On an acyl carrier protein from an unclassified Frankia, a patch of helices and adjoining loops mixes hydrophobic side chains with acidic and small polar ones. This is the surface our nanobody binder covers.

Target sequence: MSDNSAPDIIEALAAEYSRIKGVRRDLRASDRIVEDLRIDSISAIEMLVRVEELLGISIVADPRIAGLSTIGDILELVAVIRSGAEPTAERTA

Starting binder: QVQLVESGGGSVQPGGSLRLSCVVSGYTFSVDAFGWFRQVPGKGLEWVSGIIVGDDYTYYADSVKGRFTISQDNAKNTVYLQMNSLKPEDTAMYYCAAFPPITEGYLPPLYWGKGTQVTVSS

Predicted starting complex, target first:
């Protein structure tokens, strides 16, 4: 399985969600960021930052974060970034 | 049209301090929060700190907790980042960003400044 498997990403998001909200909650791809998870914009950014740290990619600066509404949308964006790009730094290795 | 302009960067020795400023203009509607990000040459963008507009709720990356303090002065439309106990690892281009409110259940686009360079070296 690749480094960016959906279970690994969901687990990283869930860990940060629990830290922010103070409650444990399993996250599902269908969970809506606002309606189901009830988080504000900066908390959503913190969750994305956690995925950036896990995977070593740039997500928050990607203009396509505009329009994300579910955890599944995050997973799809990450997959697109990973499949279509080099690491976030052009010469990190 | 929102514009953000960072300033206060420069060169400092390890253990030193700098205060970054981000002046926000064109701000005619609500923004939920401001944040500071940084980018080391050859690496991706790293989130540093955030502040919710109009209250004391602040956020920090683990790497800067206890050393950096974000604050705001709404009368001057300015966001600050006080950086103490600076380390060579803090060397980066620092960017200020504005976070519009989430509406209709979708994440909004962020607004970015052009950056200010911070260099920590002996």
């Amino acid at each position: 399985m690749s480094d960016n498997s959906a279970p690994d990403i969901i687990e990283a998001l869930a860990a940060e969600y629990s830290r922010i909200k103070g409650v444990r909650r399993d996250l599902r791809a269908s969970d809506r960021i606002v309606e189901d998870l009830r988080i504000d914009s900066i908390s959503a950014i913190e969750m994305l930052v956690r995925v950036e740290e896990l995977l070593g990619i740039s997500i928050v600066a990607d203009p396509r974060i505009a329009g994300l509404s579910t955890i599944g949308d995050i997973l799809e964006l990450v997959a697109v970034i990973r499949s279509g790009a080099e690491p976030t730094a052009e010469r990190t290795a | 049209q929102v514009q953000l302009v960072e300033s206060g960067g420069g060169s400092v020795q390890p253990g030193g301090s700098l205060r970054l400023s981000c002046v926000v203009s064109g701000y005619t509607f609500s923004v939920d929060a401001f944040g500071w990000f940084r980018q080391v040459p050859g690496k991706g963008l790293e989130w540093v700190s955030g502040i919710i507009v109009g209250d004391d709720y602040t956020y920090y990356a683990d790497s800067v907790k206890g050393r950096f303090t974000i604050s705001q002065d709404n009368a001057k439309n300015t966001v600050y980042l006080q950086m103490n106990s600076l380390k060579p690892e803090d060397t980066a281009m620092y960017y200020c960003a504005a976070f519009p409110p989430i509406t209709e259940g979708y994440l909004p686009p962020l607004y970015w400044g052009k950056g200010t360079q911070v260099t920590v070296s002996s």

Every structure here is modeled, and every effect on binding is a computed estimate that no experiment has tested. Residues are numbered sequentially along each chain, with no antibody numbering scheme.

The patch includes target I33 to E35, the helical stretch from S41 to E52, and a mostly looped stretch from V60 to S69. The binder meets it with all three CDR loops and part of its framework. Each mutant is built on the best design so far, called the template.

## Mutant 1: Y106R

Q: Binder Y106, in CDR3, rests against target G67 and S69. Which way does Y106R shift affinity?

A: Upward; predicted affinity rises, and this becomes the template. Arginine keeps the contact with target G67 but not S69. Its positive charge may suit this acidic target, though no salt bridge appears.

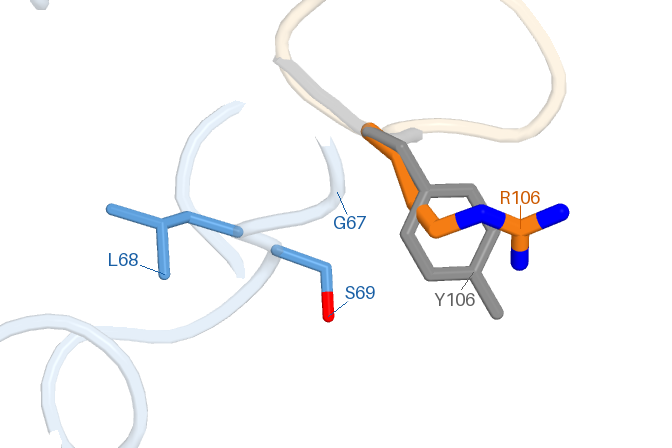
Y106R beside target G67, L68 and S69, with the old side chain gray, the new one orange and target residues blue. Only one of the repeated predictions is pictured each time, with dashes for its possible hydrogen bonds; only those that persist from model to model count as bonds in the text.

## Mutant 2: Y59L and R106G

Q: Binder Y59, in CDR2, hydrogen-bonds to target D40 and touches I42, while binder R106 meets target G67. Is the Y59L/R106G mutant worse at binding than the template?

A: Yes, it is predicted to be worse, so the template stays. Leucine touches target I42 and E46 without the hydrogen bond, and glycine only grazes target G67 to S69. The binder also shifts, rearranging several framework contacts. Neither replacement can be blamed alone.

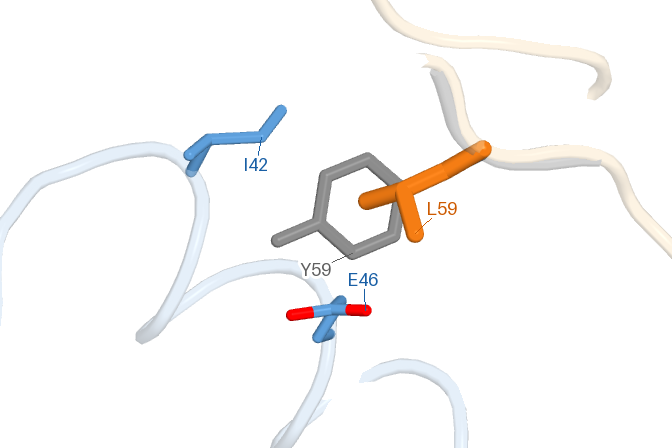
Y59L near target I42 and E46, with the old binder overlaid on the new pose.

## Mutant 3: G105A and P108D

Q: In CDR3, G105 skims target V34, E35, L68 and S69, and binder P108 skims target I65 and A66. Do G105A and P108D strengthen or weaken the complex?

A: They are predicted to weaken it greatly and are dropped. The binder cannot be placed reliably, so there are no contacts to interpret. Glycine permits unusual backbone bends and proline restricts motion, so losing either might disturb the loop's shape.

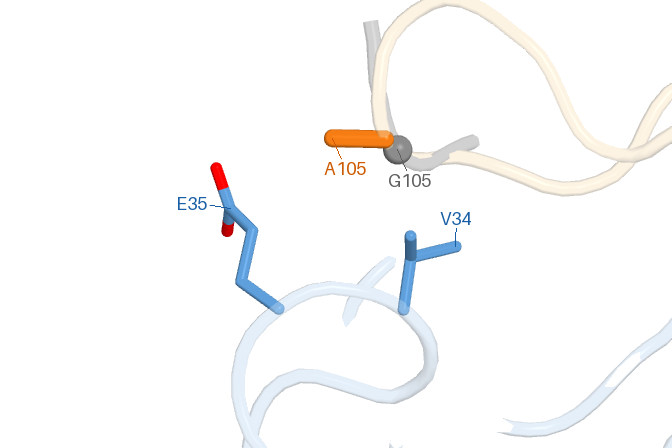
G105A with target V34 and E35.

## Mutant 4: F99A and G105I

Q: Binder F99, in CDR3, lies against target S41 and I45, while binder G105 makes only glancing contact. With F99A and G105I, how would the binder fare?

A: Likely worse than the template, which stands. Alanine touches target I42 instead, isoleucine reaches target E35, and the binder shifts position. Lost bulk at 99 or added bulk at 105 could be responsible.

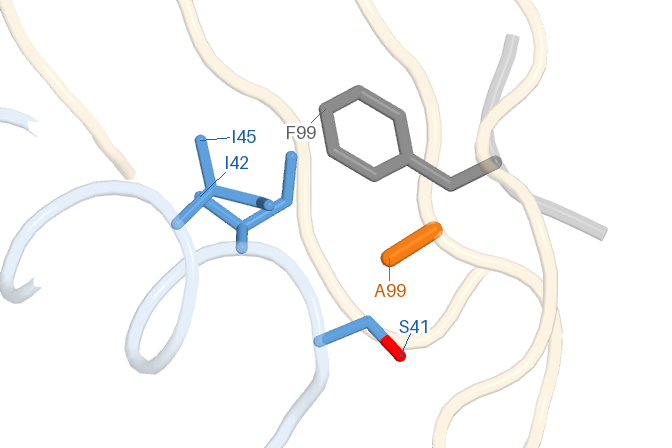
F99A among target S41, I42 and I45.

## Mutant 5: D32S and P109K

Q: Binder D32, in CDR1, has no consistent partner in this template, and P109 in CDR3 sits against target A66. Are D32S and P109K likely to hurt the interaction?

A: No, it is predicted to stay about the same, and the template is retained. Serine finds no partner either, lysine only brushes target A66, and binder Y59 loses touch with target I42. These losses appear cheap, or are somehow offset.

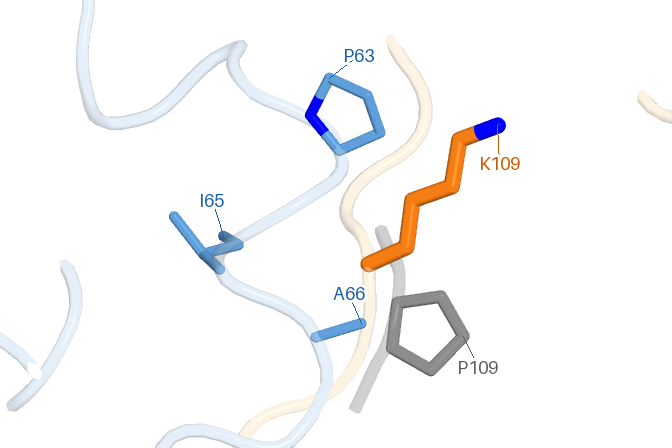
P109K near target P63, I65 and A66.

## Mutant 6: F99I

Q: The ring of binder F99 contacts target S41 and I45. In which direction does F99I move affinity?

A: Up, by prediction, and F99I joins the template. Isoleucine keeps the contact with target S41, and binder L107 now reaches target I33. A smaller, branched side chain may let the rest of CDR3 settle more snugly.

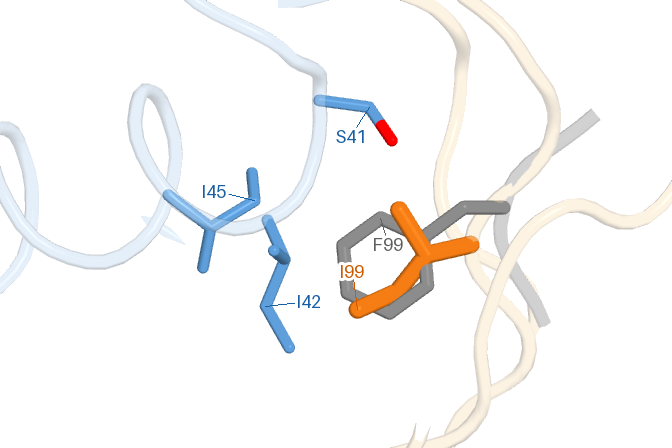
F99I with target S41, I42 and I45.

## Mutant 7: L107G

Q: Binder L107, in CDR3, nestles among target I33, A44 and L68, and its backbone hydrogen-bonds to the backbone of target G67 and L68. Does L107G bind worse than the template?

A: Yes, modeled binding is far worse, and leucine stays. Glycine retains none of those interactions and merely grazes target A66. Binder R106 also loses a hydrogen bond to the target's G67 backbone. The leucine probably anchors the loop where the two backbones can pair.

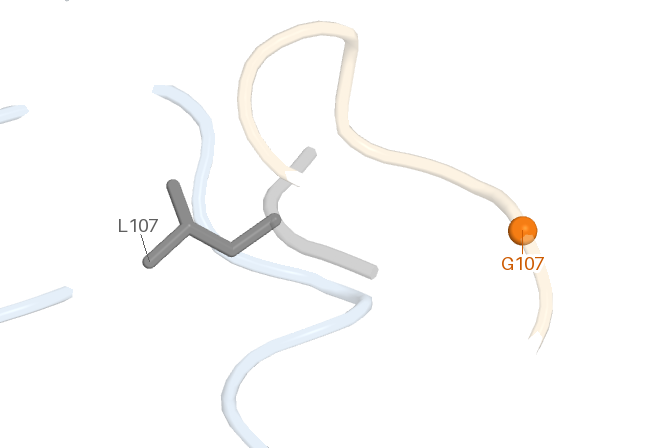
L107G, with the old binder overlaid on the new pose and no target residue near enough to draw.

## Mutant 8: I52M and Y57R

Q: Neither I52 nor Y57, both in CDR2, touches the target consistently. Do I52M and Y57R make the complex stronger or weaker?

A: Stronger, as computed, and both are carried forward. Methionine reaches target I42, although binder L107 loses contact with target A44. Arginine has no settled partner here. The added hydrophobic contact, attraction to the acidic surface, or both could explain the gain.

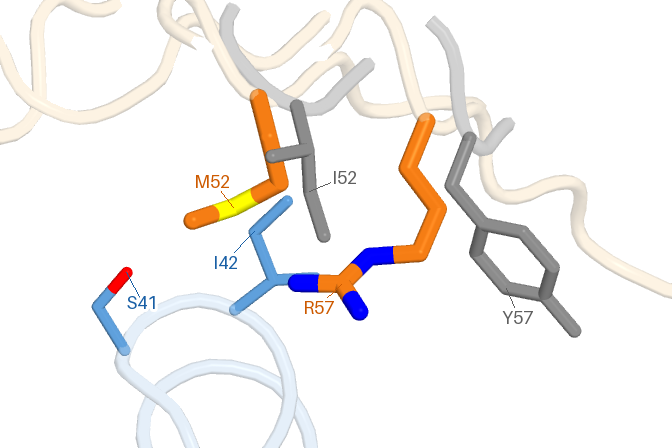
I52M and Y57R near target S41 and I42.

## Mutant 9: G105L and L107V

Q: Binder G105 skirts target V34 and E35, while binder L107 contacts target I33 and L68 and pairs with the backbone of G67 and L68. How would a binder carrying G105L and L107V compare?

A: Likely far worse than the template, so neither is kept. Valine preserves the backbone bonds and the contact with target L68 but misses I33. The new leucine presses against target V34 and E35. A shortened anchor, an awkward fit at 105, or both may be at fault.

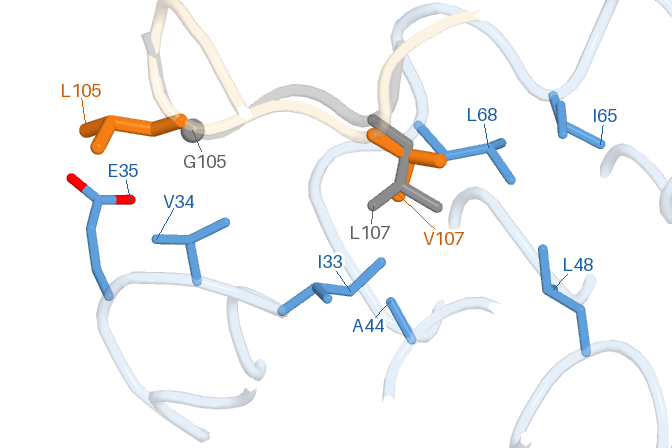
L107V and G105L amid target I33, V34, E35, A44, L48, I65 and L68.

## Mutant 10: G105K

Q: Binder G105 lies just within reach of target V34, E35, L68 and S69. Is G105K alone likely to hurt the interaction?

A: Yes, it is expected to hurt, and glycine stays. Lysine leans on target E35 without forming a salt bridge, while binder R106 and L107 pick up target S69 and A44, respectively. The added contacts do not explain the loss. Perhaps the loop needs glycine's backbone freedom, which would fit every mutant with a replacement at 105.

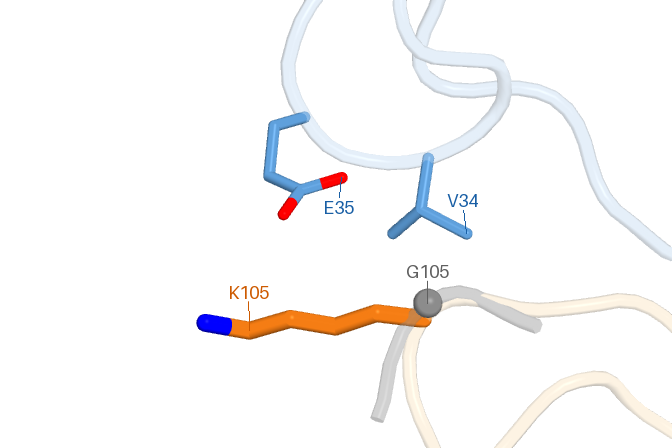
G105K beside target V34 and E35.

## Mutant 11: I99M and L107S

Q: Binder I99 now only brushes target S41, I42 and I45, while binder L107 sits against target I33 and L68. Which way do I99M and L107S push affinity?

A: Sharply downward in the prediction, and the template holds. Methionine contacts target S41 and I45. Serine keeps the backbone pairing and adds hydrogen bonds to the backbone of target I65 and L68, but leucine's hydrophobic contacts vanish. Polar bonds seem a poor substitute, although I99M may share the blame.

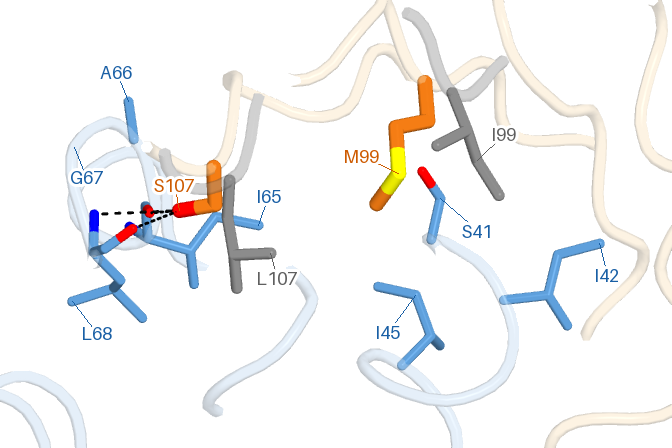
L107S and I99M with target S41, I42, I45 and I65 through L68.

## Mutant 12: I99P

Q: Binder I99 makes only light contact with target S41, I42 and I45. Is I99P a poorer binder than the template?

A: Yes, it is predicted to be much poorer and is set aside. Proline touches target S41, but binder D32 loses a hydrogen bond to that serine, and framework W112 parts from target A61. Proline's rigid ring and missing backbone NH may distort the base of CDR3.

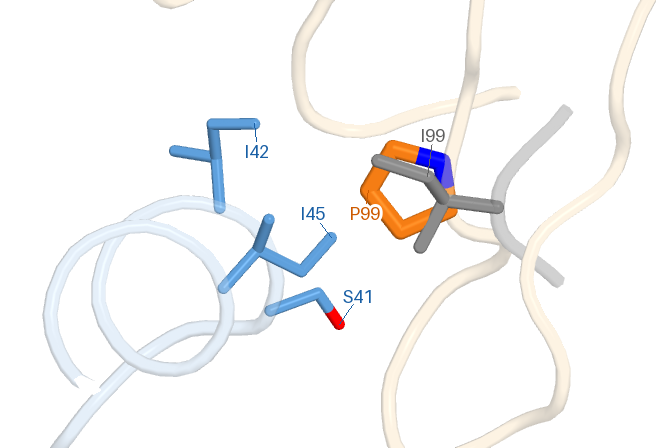
I99P facing target S41, I42 and I45.

## Mutant 13: I51L

Q: Binder I51, in CDR2, hardly reaches target I42. Does I51L strengthen or weaken the complex?

A: Neither, by prediction, and the template is unchanged. Leucine is just as marginal against target I42. Swapping similar side chains with so little part in the interface probably changes little.

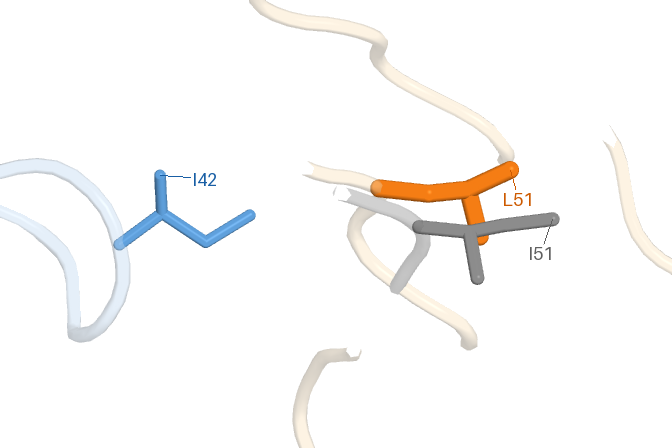
I51L near target I42.

## Mutant 14: I102M and L110Q

Q: In CDR3, I102 rests on target V34 and S41, and binder L110 on target I45 and I65. Were the binder to carry I102M and L110Q, how would it fare?

A: Likely far worse, and both are discarded. Methionine keeps both partners and adds target D40. Glutamine holds target I65 but loses I45, and binder Y59 loses its hydrogen bond to target D40. A polar amide beside two isoleucines is a plausible cost, but the replacements are not tested separately.

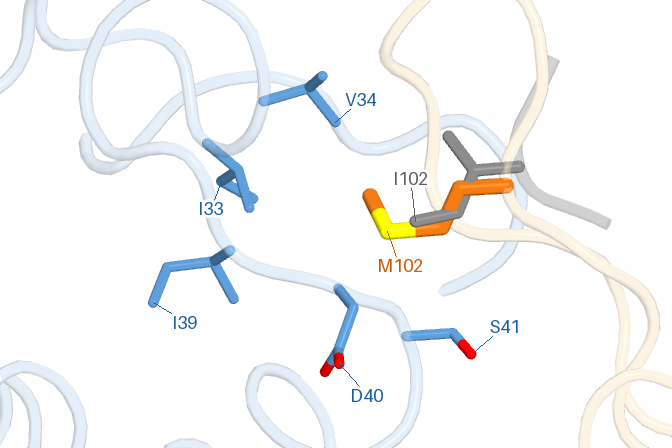
I102M among target I33, V34, I39, D40 and S41.

## Mutant 15: Y59V and T103I

Q: Binder Y59 hydrogen-bonds to target D40 and touches I42, while T103 in CDR3 has no regular partner. Would Y59V and T103I harm the interaction?

A: No, they are predicted to help, and both enter the template. Valine contacts target I42 and E46, while isoleucine finds no lasting contact. Binder L107 regains target A44, and framework F37 loses target I45. Leucine at 59 reaches the same partners in the losing mutant 2, so those contacts alone do not explain the gain. T103I might contribute through loop shape.

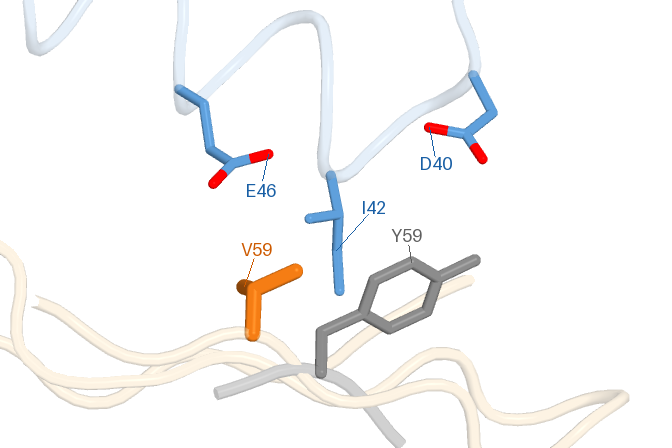
Y59V with target D40, I42 and E46.

## Mutant 16: I99Y

Q: Binder I99 lightly touches target S41 and I45. In which direction does I99Y shift affinity?

A: Downward; predicted affinity drops, and isoleucine stays. Tyrosine makes fuller contact with both residues and binder F37 regains target I45, but binder L107 loses target I33. This mirrors F99I, suggesting that an aromatic ring here keeps the leucine from seating fully.

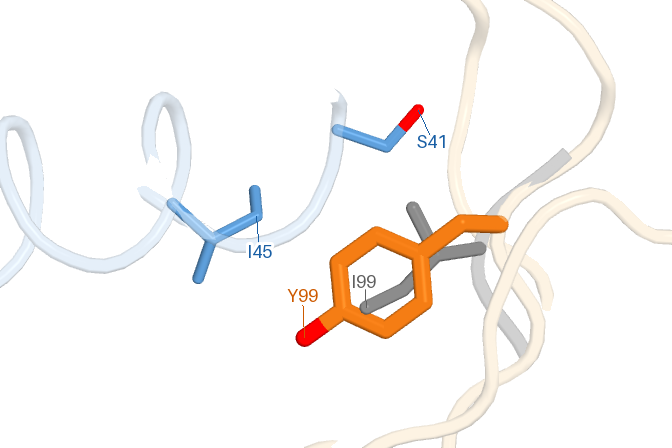
I99Y against target S41 and I45.

## The final design

The best design is mutant 15, which carries I52M, Y57R, Y59V, F99I, T103I and Y106R. It is predicted to bind far better than the starting nanobody, and its interface is modeled with confidence.

Final binder: QVQLVESGGGSVQPGGSLRLSCVVSGYTFSVDAFGWFRQVPGKGLEWVSGIMVGDDRTVYADSVKGRFTISQDNAKNTVYLQMNSLKPEDTAMYYCAAIPPIIEGRLPPLYWGKGTQVTVSS

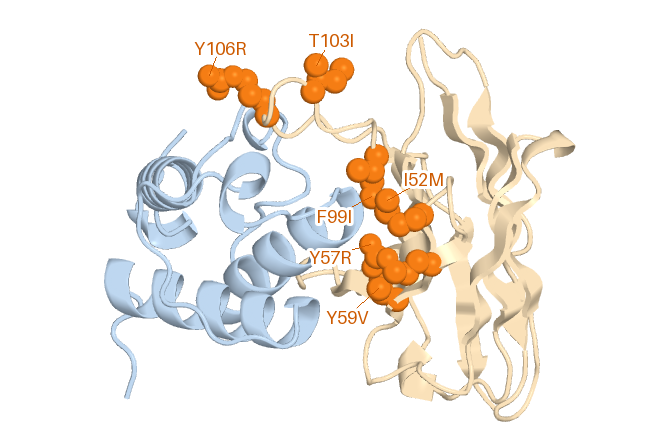
The whole final complex, with the target pale blue, the binder pale orange and the side chains that differ from the start as orange spheres.

## What this target wants

Above all, the predictions favor leucine at binder position 107, where it fits among target I33, A44 and L68 while its backbone pairs with target G67 and L68. They also favor glycine at 105 and arginine over tyrosine at 106, where the final design hydrogen-bonds to the target's G67 backbone. At binder position 99, compact, branched isoleucine beats aromatic rings that touch more of the target.

Around this anchor, the favored surface is largely hydrophobic. Binder I102 covers target V34, binder L110 meets target I45, and binder A33, M52 and V59 gather around target I42. Framework F37, W47 and W112, never varied here, cover target I45, V49, V60 and A61 between them. In the final model, binder R57 also forms a salt bridge with target D40, though the replacements at 52, 57, 59 and 103 are supported only as pairs.

The predictions argue against proline or aromatics at binder position 99 and against stripping the side chain from 107. With less certainty, since most of the evidence comes from paired replacements, they also discourage a shorter or polar residue at 107, any side chain at 105, aspartate in place of P108, and a polar residue at 110.